Target, fibroblast growth factor receptor 1-A-like from Centruroides (possibly a single domain): MQLKYLIRWTTLTTLFVLVASSNDVPKVEPFNFQRRVPIGEKTIATCLVVSSNGPLTFKWLKDGETMTENTNIRIKQEKDYSFMVIEHAVTDDQGNYTCVVTNNFGSDSYTAQLLVEGLV

Starting nanobody, numbered sequentially along the chain: QVQLQESGGGLVQPGGSLRLSCIASGRTSRILSIGWFRQVPGKERTFVSGIFLPIDDTYYVNSVKGRFTISRDRAKNTVYLQMNSLKPEDTAVYYCAAGHGFNSWRYWGQGTQVTVSS

All structures and binding outcomes described here were computed predictions, not measurements.

## Mutant 1: I55F and R106H

In the starting nanobody, the first baseline, Ile55 of CDR2 rested on target Phe83, and Arg106 of CDR3 formed a salt bridge with target Glu29. Together the edits were predicted to weaken binding greatly. The mutant could not be placed reliably on the target, so no contacts were available to explain the loss.

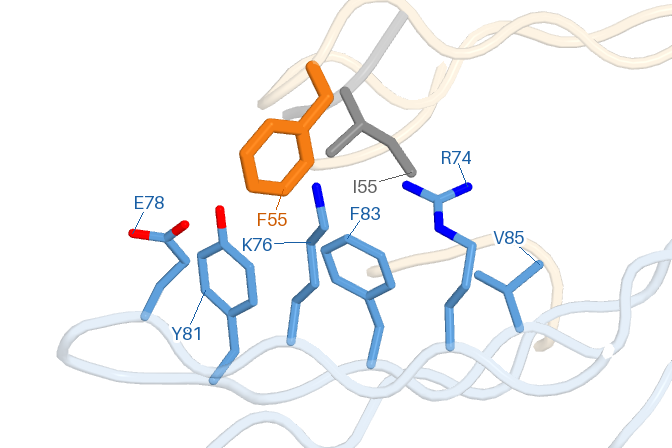
I55F, with the old side chain in gray, the new one in orange, and target residues including Tyr81, Phe83 and Val85 in blue. In every panel, a dashed line is a polar contact in that particular model; some don't hold up in repeat predictions, and the text doesn't count them.

## Mutant 2: L32I and F52P

Leu32 of CDR1 touched target Tyr81, while Phe52 of CDR2 lay against target Ile44 and Phe83. This mutant scored far below the baseline. Its binding mode was uncertain. Proline may have removed useful aromatic packing or distorted the backbone, but its effect was not separated from that of L32I.

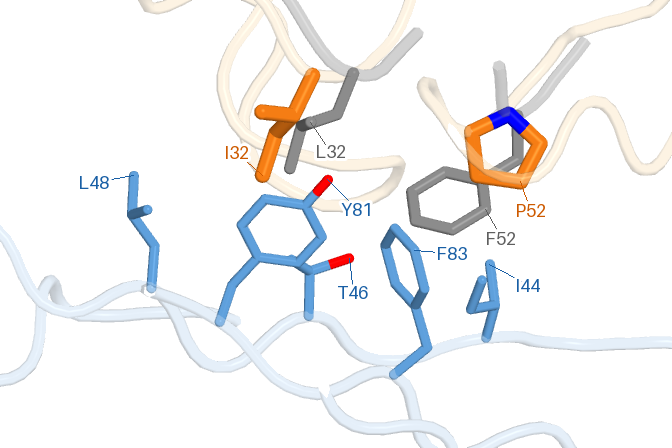
F52P and L32I, with target Ile44, Thr46, Leu48, Tyr81 and Phe83.

## Mutant 3: R30Y and F52W

Arg30 of CDR1 paired with target Asp80 and hydrogen-bonded to the backbone of target Val49, and binder Phe52 covered target Ile44 and Phe83. The result was a large predicted loss. No dependable complex emerged. Tryptophan may have been too bulky, although either edit could have been responsible.

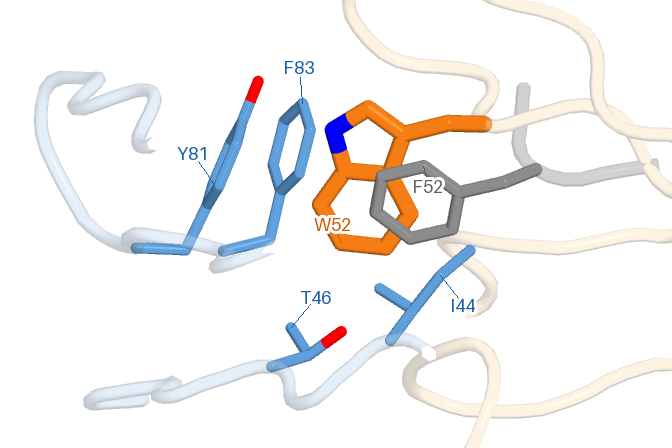
F52W, with target Ile44, Thr46, Tyr81 and Phe83.

## Mutant 4: F102Y and N103V

In CDR3, Phe102 contacted target Ile44 and Asn103 contacted target Asn32. The modelled interaction got stronger, and both edits entered the baseline.

Binder Tyr102 reached target Gln34 and Thr43 as well as Ile44, and Val103 met target Phe33 and Gln34. Elsewhere, binder Leu32 gained target Thr46 and Leu48, and Arg30 switched its salt bridge to target Glu29, while CDR2 lost a contact each with target Arg74 and Ile44. Broader CDR3 packing plausibly helped, though neither edit was tested alone.

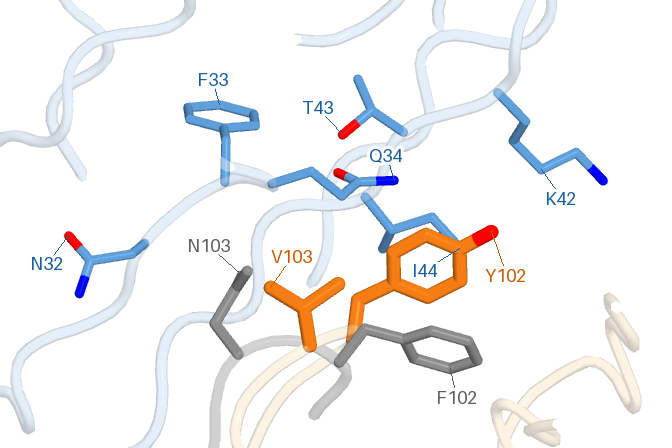
F102Y and N103V, with target Asn32, Phe33, Gln34, Thr43 and Ile44.

## Mutant 5: Y102F and R106K

Binder Tyr102 spanned target Gln34, Thr43 and Ile44, and Arg106 paired with target Glu29. These edits were predicted to be damaging. Lys106 preserved the salt bridge, whereas Phe102 held no stable contact, and binder Asp57 and His100 lost some packing. This suggested, without isolating it, a role for the tyrosine hydroxyl in seating the loop.

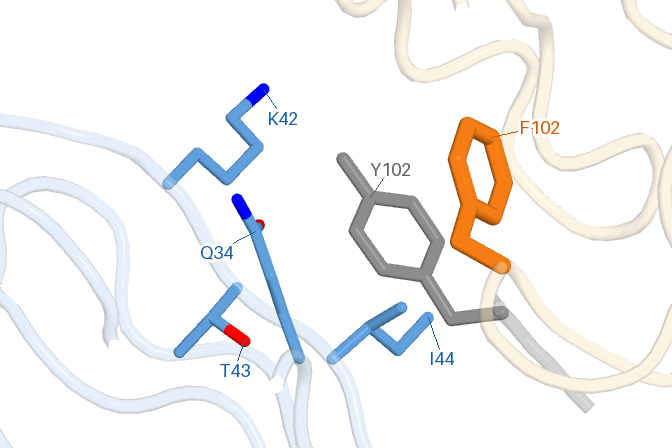
Y102F, with target Gln34, Lys42, Thr43 and Ile44.

## Mutant 6: Y102Q and R106H

The edits again replaced binder Tyr102, on target Gln34, Thr43 and Ile44, and Arg106, the partner of target Glu29. They were predicted to be tolerated, but were not carried forward. Gln102 touched target Ile44 and hydrogen-bonded to its backbone, and His106 hydrogen-bonded to target Glu29. These polar bonds may have offset the lost packing and salt bridge.

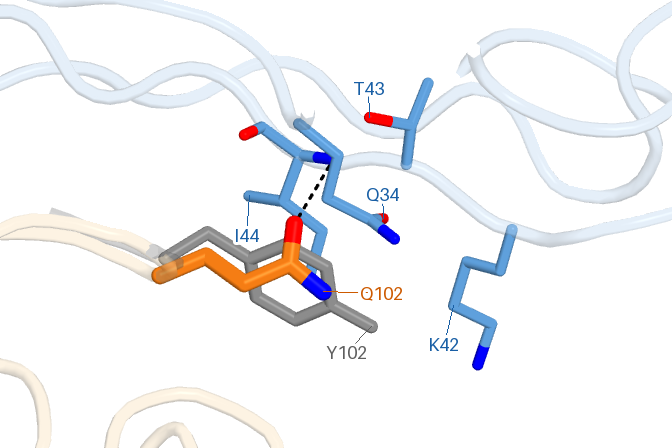
Y102Q, with target Gln34, Thr43 and Ile44.

## Mutant 7: P54I and G101Q

Pro54 of CDR2 sat against target Tyr81 and Phe83, and Gly101 of CDR3 only grazed target Thr46. The modelled interaction became much weaker. Ile54 kept both aromatic partners, and Gln101 contacted target Phe31 and Thr46, bonding to the latter's backbone. However, CDR1 lost contacts with target Leu48, Val49 and Tyr81, suggesting that one or both larger side chains had shifted the nanobody.

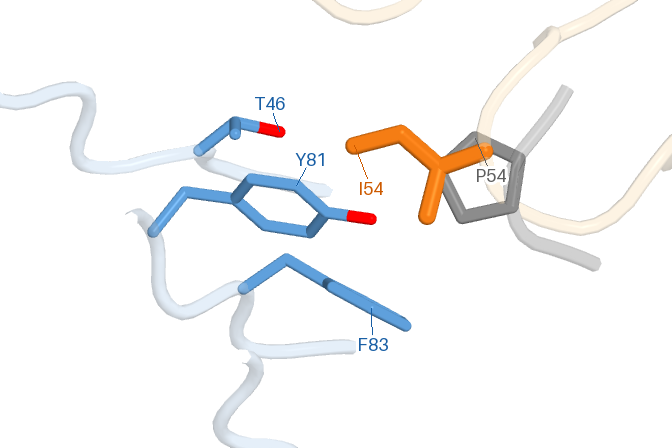
P54I, with target Thr46, Tyr81 and Phe83.

## Mutant 8: F52N

Binder Phe52 lay across target Ile44, Thr46 and Phe83. This single edit produced a large predicted loss. The complex could not be modelled with confidence, but a small polar amide was probably a poor substitute for a ring on this mostly hydrophobic strand surface.

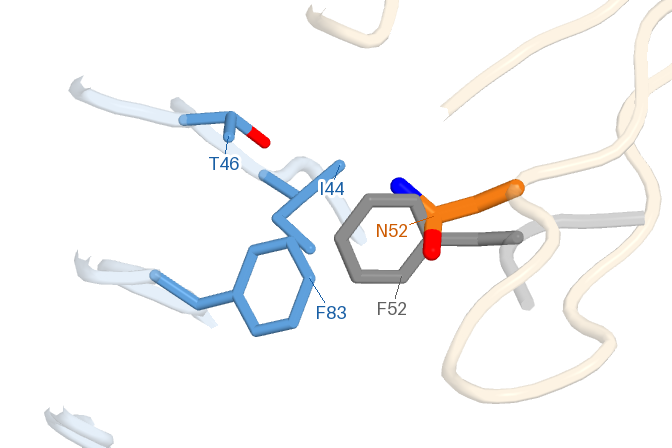
F52N, with target Ile44, Thr46 and Phe83.

## Mutant 9: P54L

Binder Pro54, which touched target Tyr81 and Phe83, was now edited alone. Leucine was predicted to be severely damaging. No reliable bound arrangement was found. Proline's compact ring may have fitted the two aromatic residues while also holding CDR2 in shape.

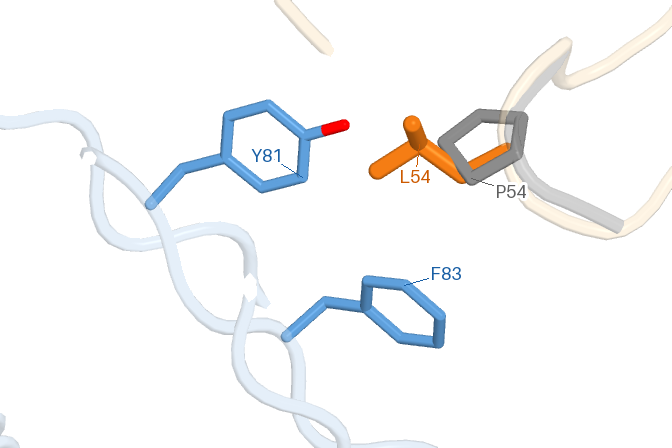
P54L, with target Tyr81 and Phe83.

## Mutant 10: D57Y

Asp57 of CDR2 lay against target Lys42 and formed a salt bridge with it. The edit was predicted to strengthen binding and joined the baseline. Tyr57 kept the packing without the charge pair. No new partner explained the gain, although an aromatic ring may cover lysine's long side chain better and cost less to desolvate than aspartate.

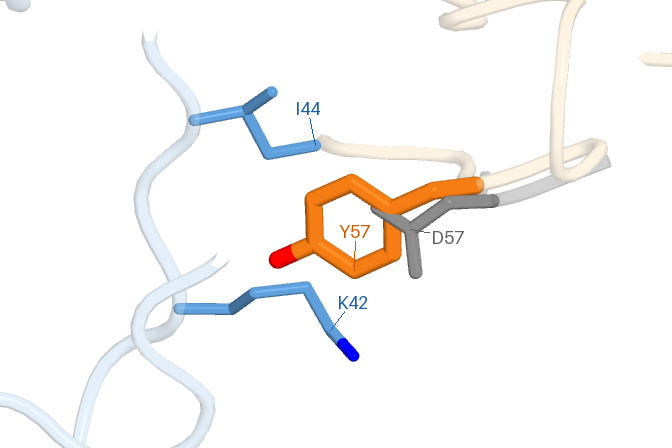
D57Y, with target Lys42 and Ile44.

## Mutant 11: R30F and G101A

Binder Arg30 touched target Leu48 and bonded to the Val49 backbone, while Gly101 made only marginal contact with target Thr46. The mutant scored above the baseline and replaced it. Phe30 settled on target Leu48 and Val50, and Ala101 on target Phe31 and Thr46, although binder Leu32 lost its Thr46 contact. Added nonpolar packing at either or both sites probably outweighed the lost hydrogen bond.

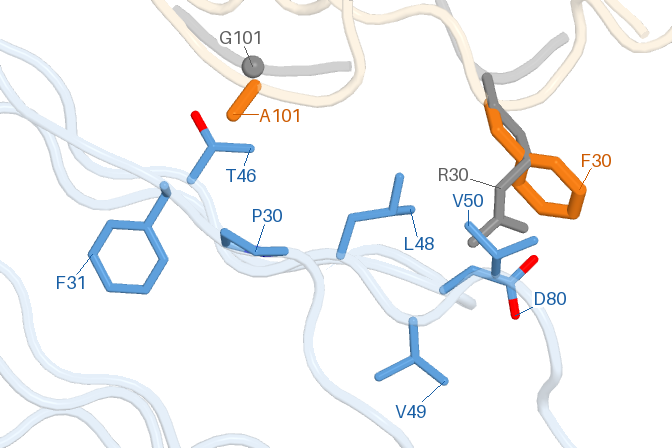
R30F and G101A, with target Phe31, Thr46, Leu48, Val49 and Val50.

## Mutant 12: P54E and Y102W

Binder Pro54 contacted target Tyr81 and Phe83. Binder Tyr102 lay along target Gln34, Thr43 and Ile44, hydrogen-bonding to Gln34 and, through the backbone, to Thr46. A large predicted loss followed.

Glu54 retained its packing, hydrogen-bonded to target Tyr81 and paired with target Lys76, but approached the like charge of target Glu78. Trp102 lost target Thr43, and binder Ala101 lost target Thr46. Repulsion, loss of proline's rigidity or tryptophan's bulk could have outweighed the new bonds.

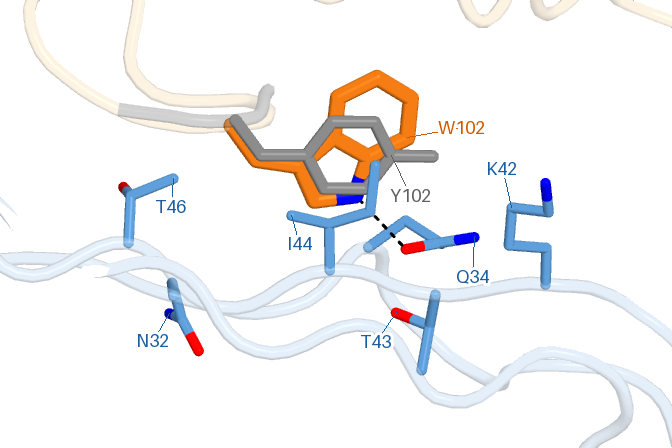
Y102W, with target Gln34, Thr43, Ile44 and Thr46.

## Mutant 13: F30S and Y57L

Binder Phe30 covered target Leu48 and Val50, and Tyr57 leaned on target Lys42. The edits were predicted to weaken binding sharply. Ser30 merely brushed target Leu48 and Val50, as Leu57 did target Lys42 and Ile44. The smaller side chains apparently could not supply the packing of the rings.

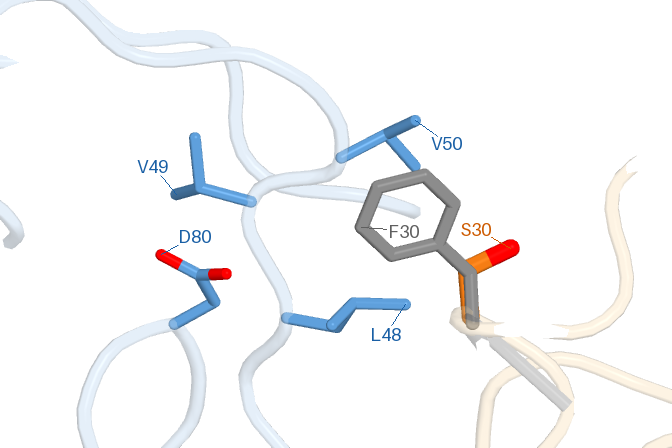
F30S, with target Leu48, Val49 and Val50.

## Mutant 14: F30Y and Y57R

The same binder rings were replaced, Phe30 on target Leu48 and Val50 and Tyr57 on target Lys42. The mutant scored far below the baseline. Tyr30 kept both partners, reached target Asp80 and bonded to the Val50 backbone. Arg57 put a positive charge against target Lys42, and binder His100 lost target Glu29. Repulsion was a likely cause, though a cost from F30Y was not excluded.

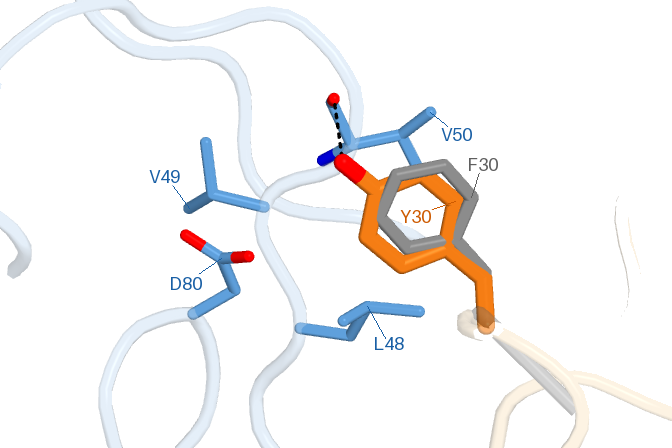
F30Y, with target Leu48, Val50 and Asp80.

## Mutant 15: H100Y

His100 of CDR3 contacted target Glu29 and Leu48. Predicted binding was essentially unchanged, and the baseline was retained. Tyr100 kept both contacts and added target Val50, which may have offered little because binder Phe30 already touched it.

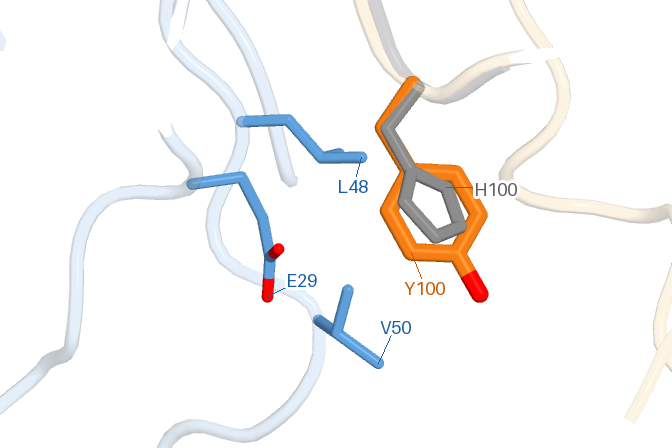
H100Y, with target Glu29, Leu48 and Val50.

## Mutant 16: F30W and A101V

Binder Phe30 rested on target Leu48 and Val50, and Ala101 on target Phe31 and Thr46. This pair scored about level with the baseline and was not adopted. Trp30 held only target Val50, while Val101 added target Glu29, so the two changes may have balanced.

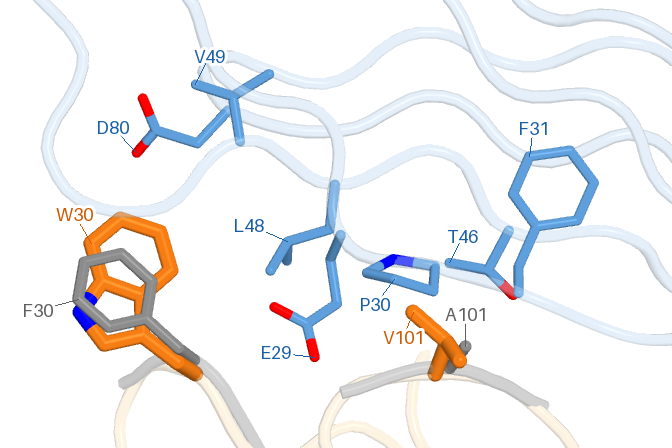
F30W and A101V, with target Glu29, Phe31, Thr46 and Leu48.

## Final design and target preferences

The best design was mutant 11, which carried R30F, D57Y, G101A, F102Y and N103V. It showed a large predicted gain over the starting nanobody, with a confidently modelled interface.

Final sequence: QVQLQESGGGLVQPGGSLRLSCIASGRTSFILSIGWFRQVPGKERTFVSGIFLPIDYTYYVNSVKGRFTISRDRAKNTVYLQMNSLKPEDTAVYYCAAGHAYVSWRYWGQGTQVTVSS

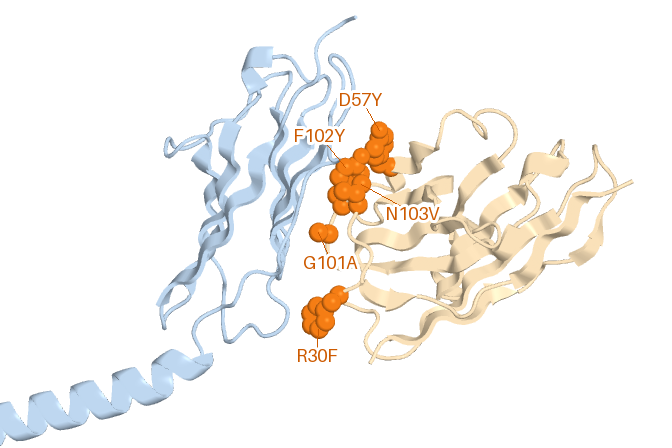
The final complex, with the target in pale blue, the binder in pale orange and side chains that differ from the start as orange spheres.

The predictions favored close, largely nonpolar packing on the target strands bearing Ile44, Thr46, Leu48, Tyr81 and Phe83. In CDR2, this meant keeping Phe52 and Pro54, each supported by a single edit, and offering target Lys42 a tyrosine at position 57. In CDR1, they favored an aromatic residue at 30, with phenylalanine covering target Leu48 and Val50. Binder Leu32 and Ile55 also met the strands, but were tested only in paired edits.

In CDR3, the favored pattern, inferred mostly from paired edits, was a small nonpolar residue at 101, a hydrogen-bonding side chain such as tyrosine or glutamine at 102, valine at 103 beside target Gln34, and a polar partner for target Glu29 at 106. Position 100 accepted histidine or tyrosine. The predictions disfavored every mutant that replaced binder Phe52 or Pro54, shrank positions 30 and 57 together, or set a positive charge against target Lys42, even when new hydrogen bonds formed.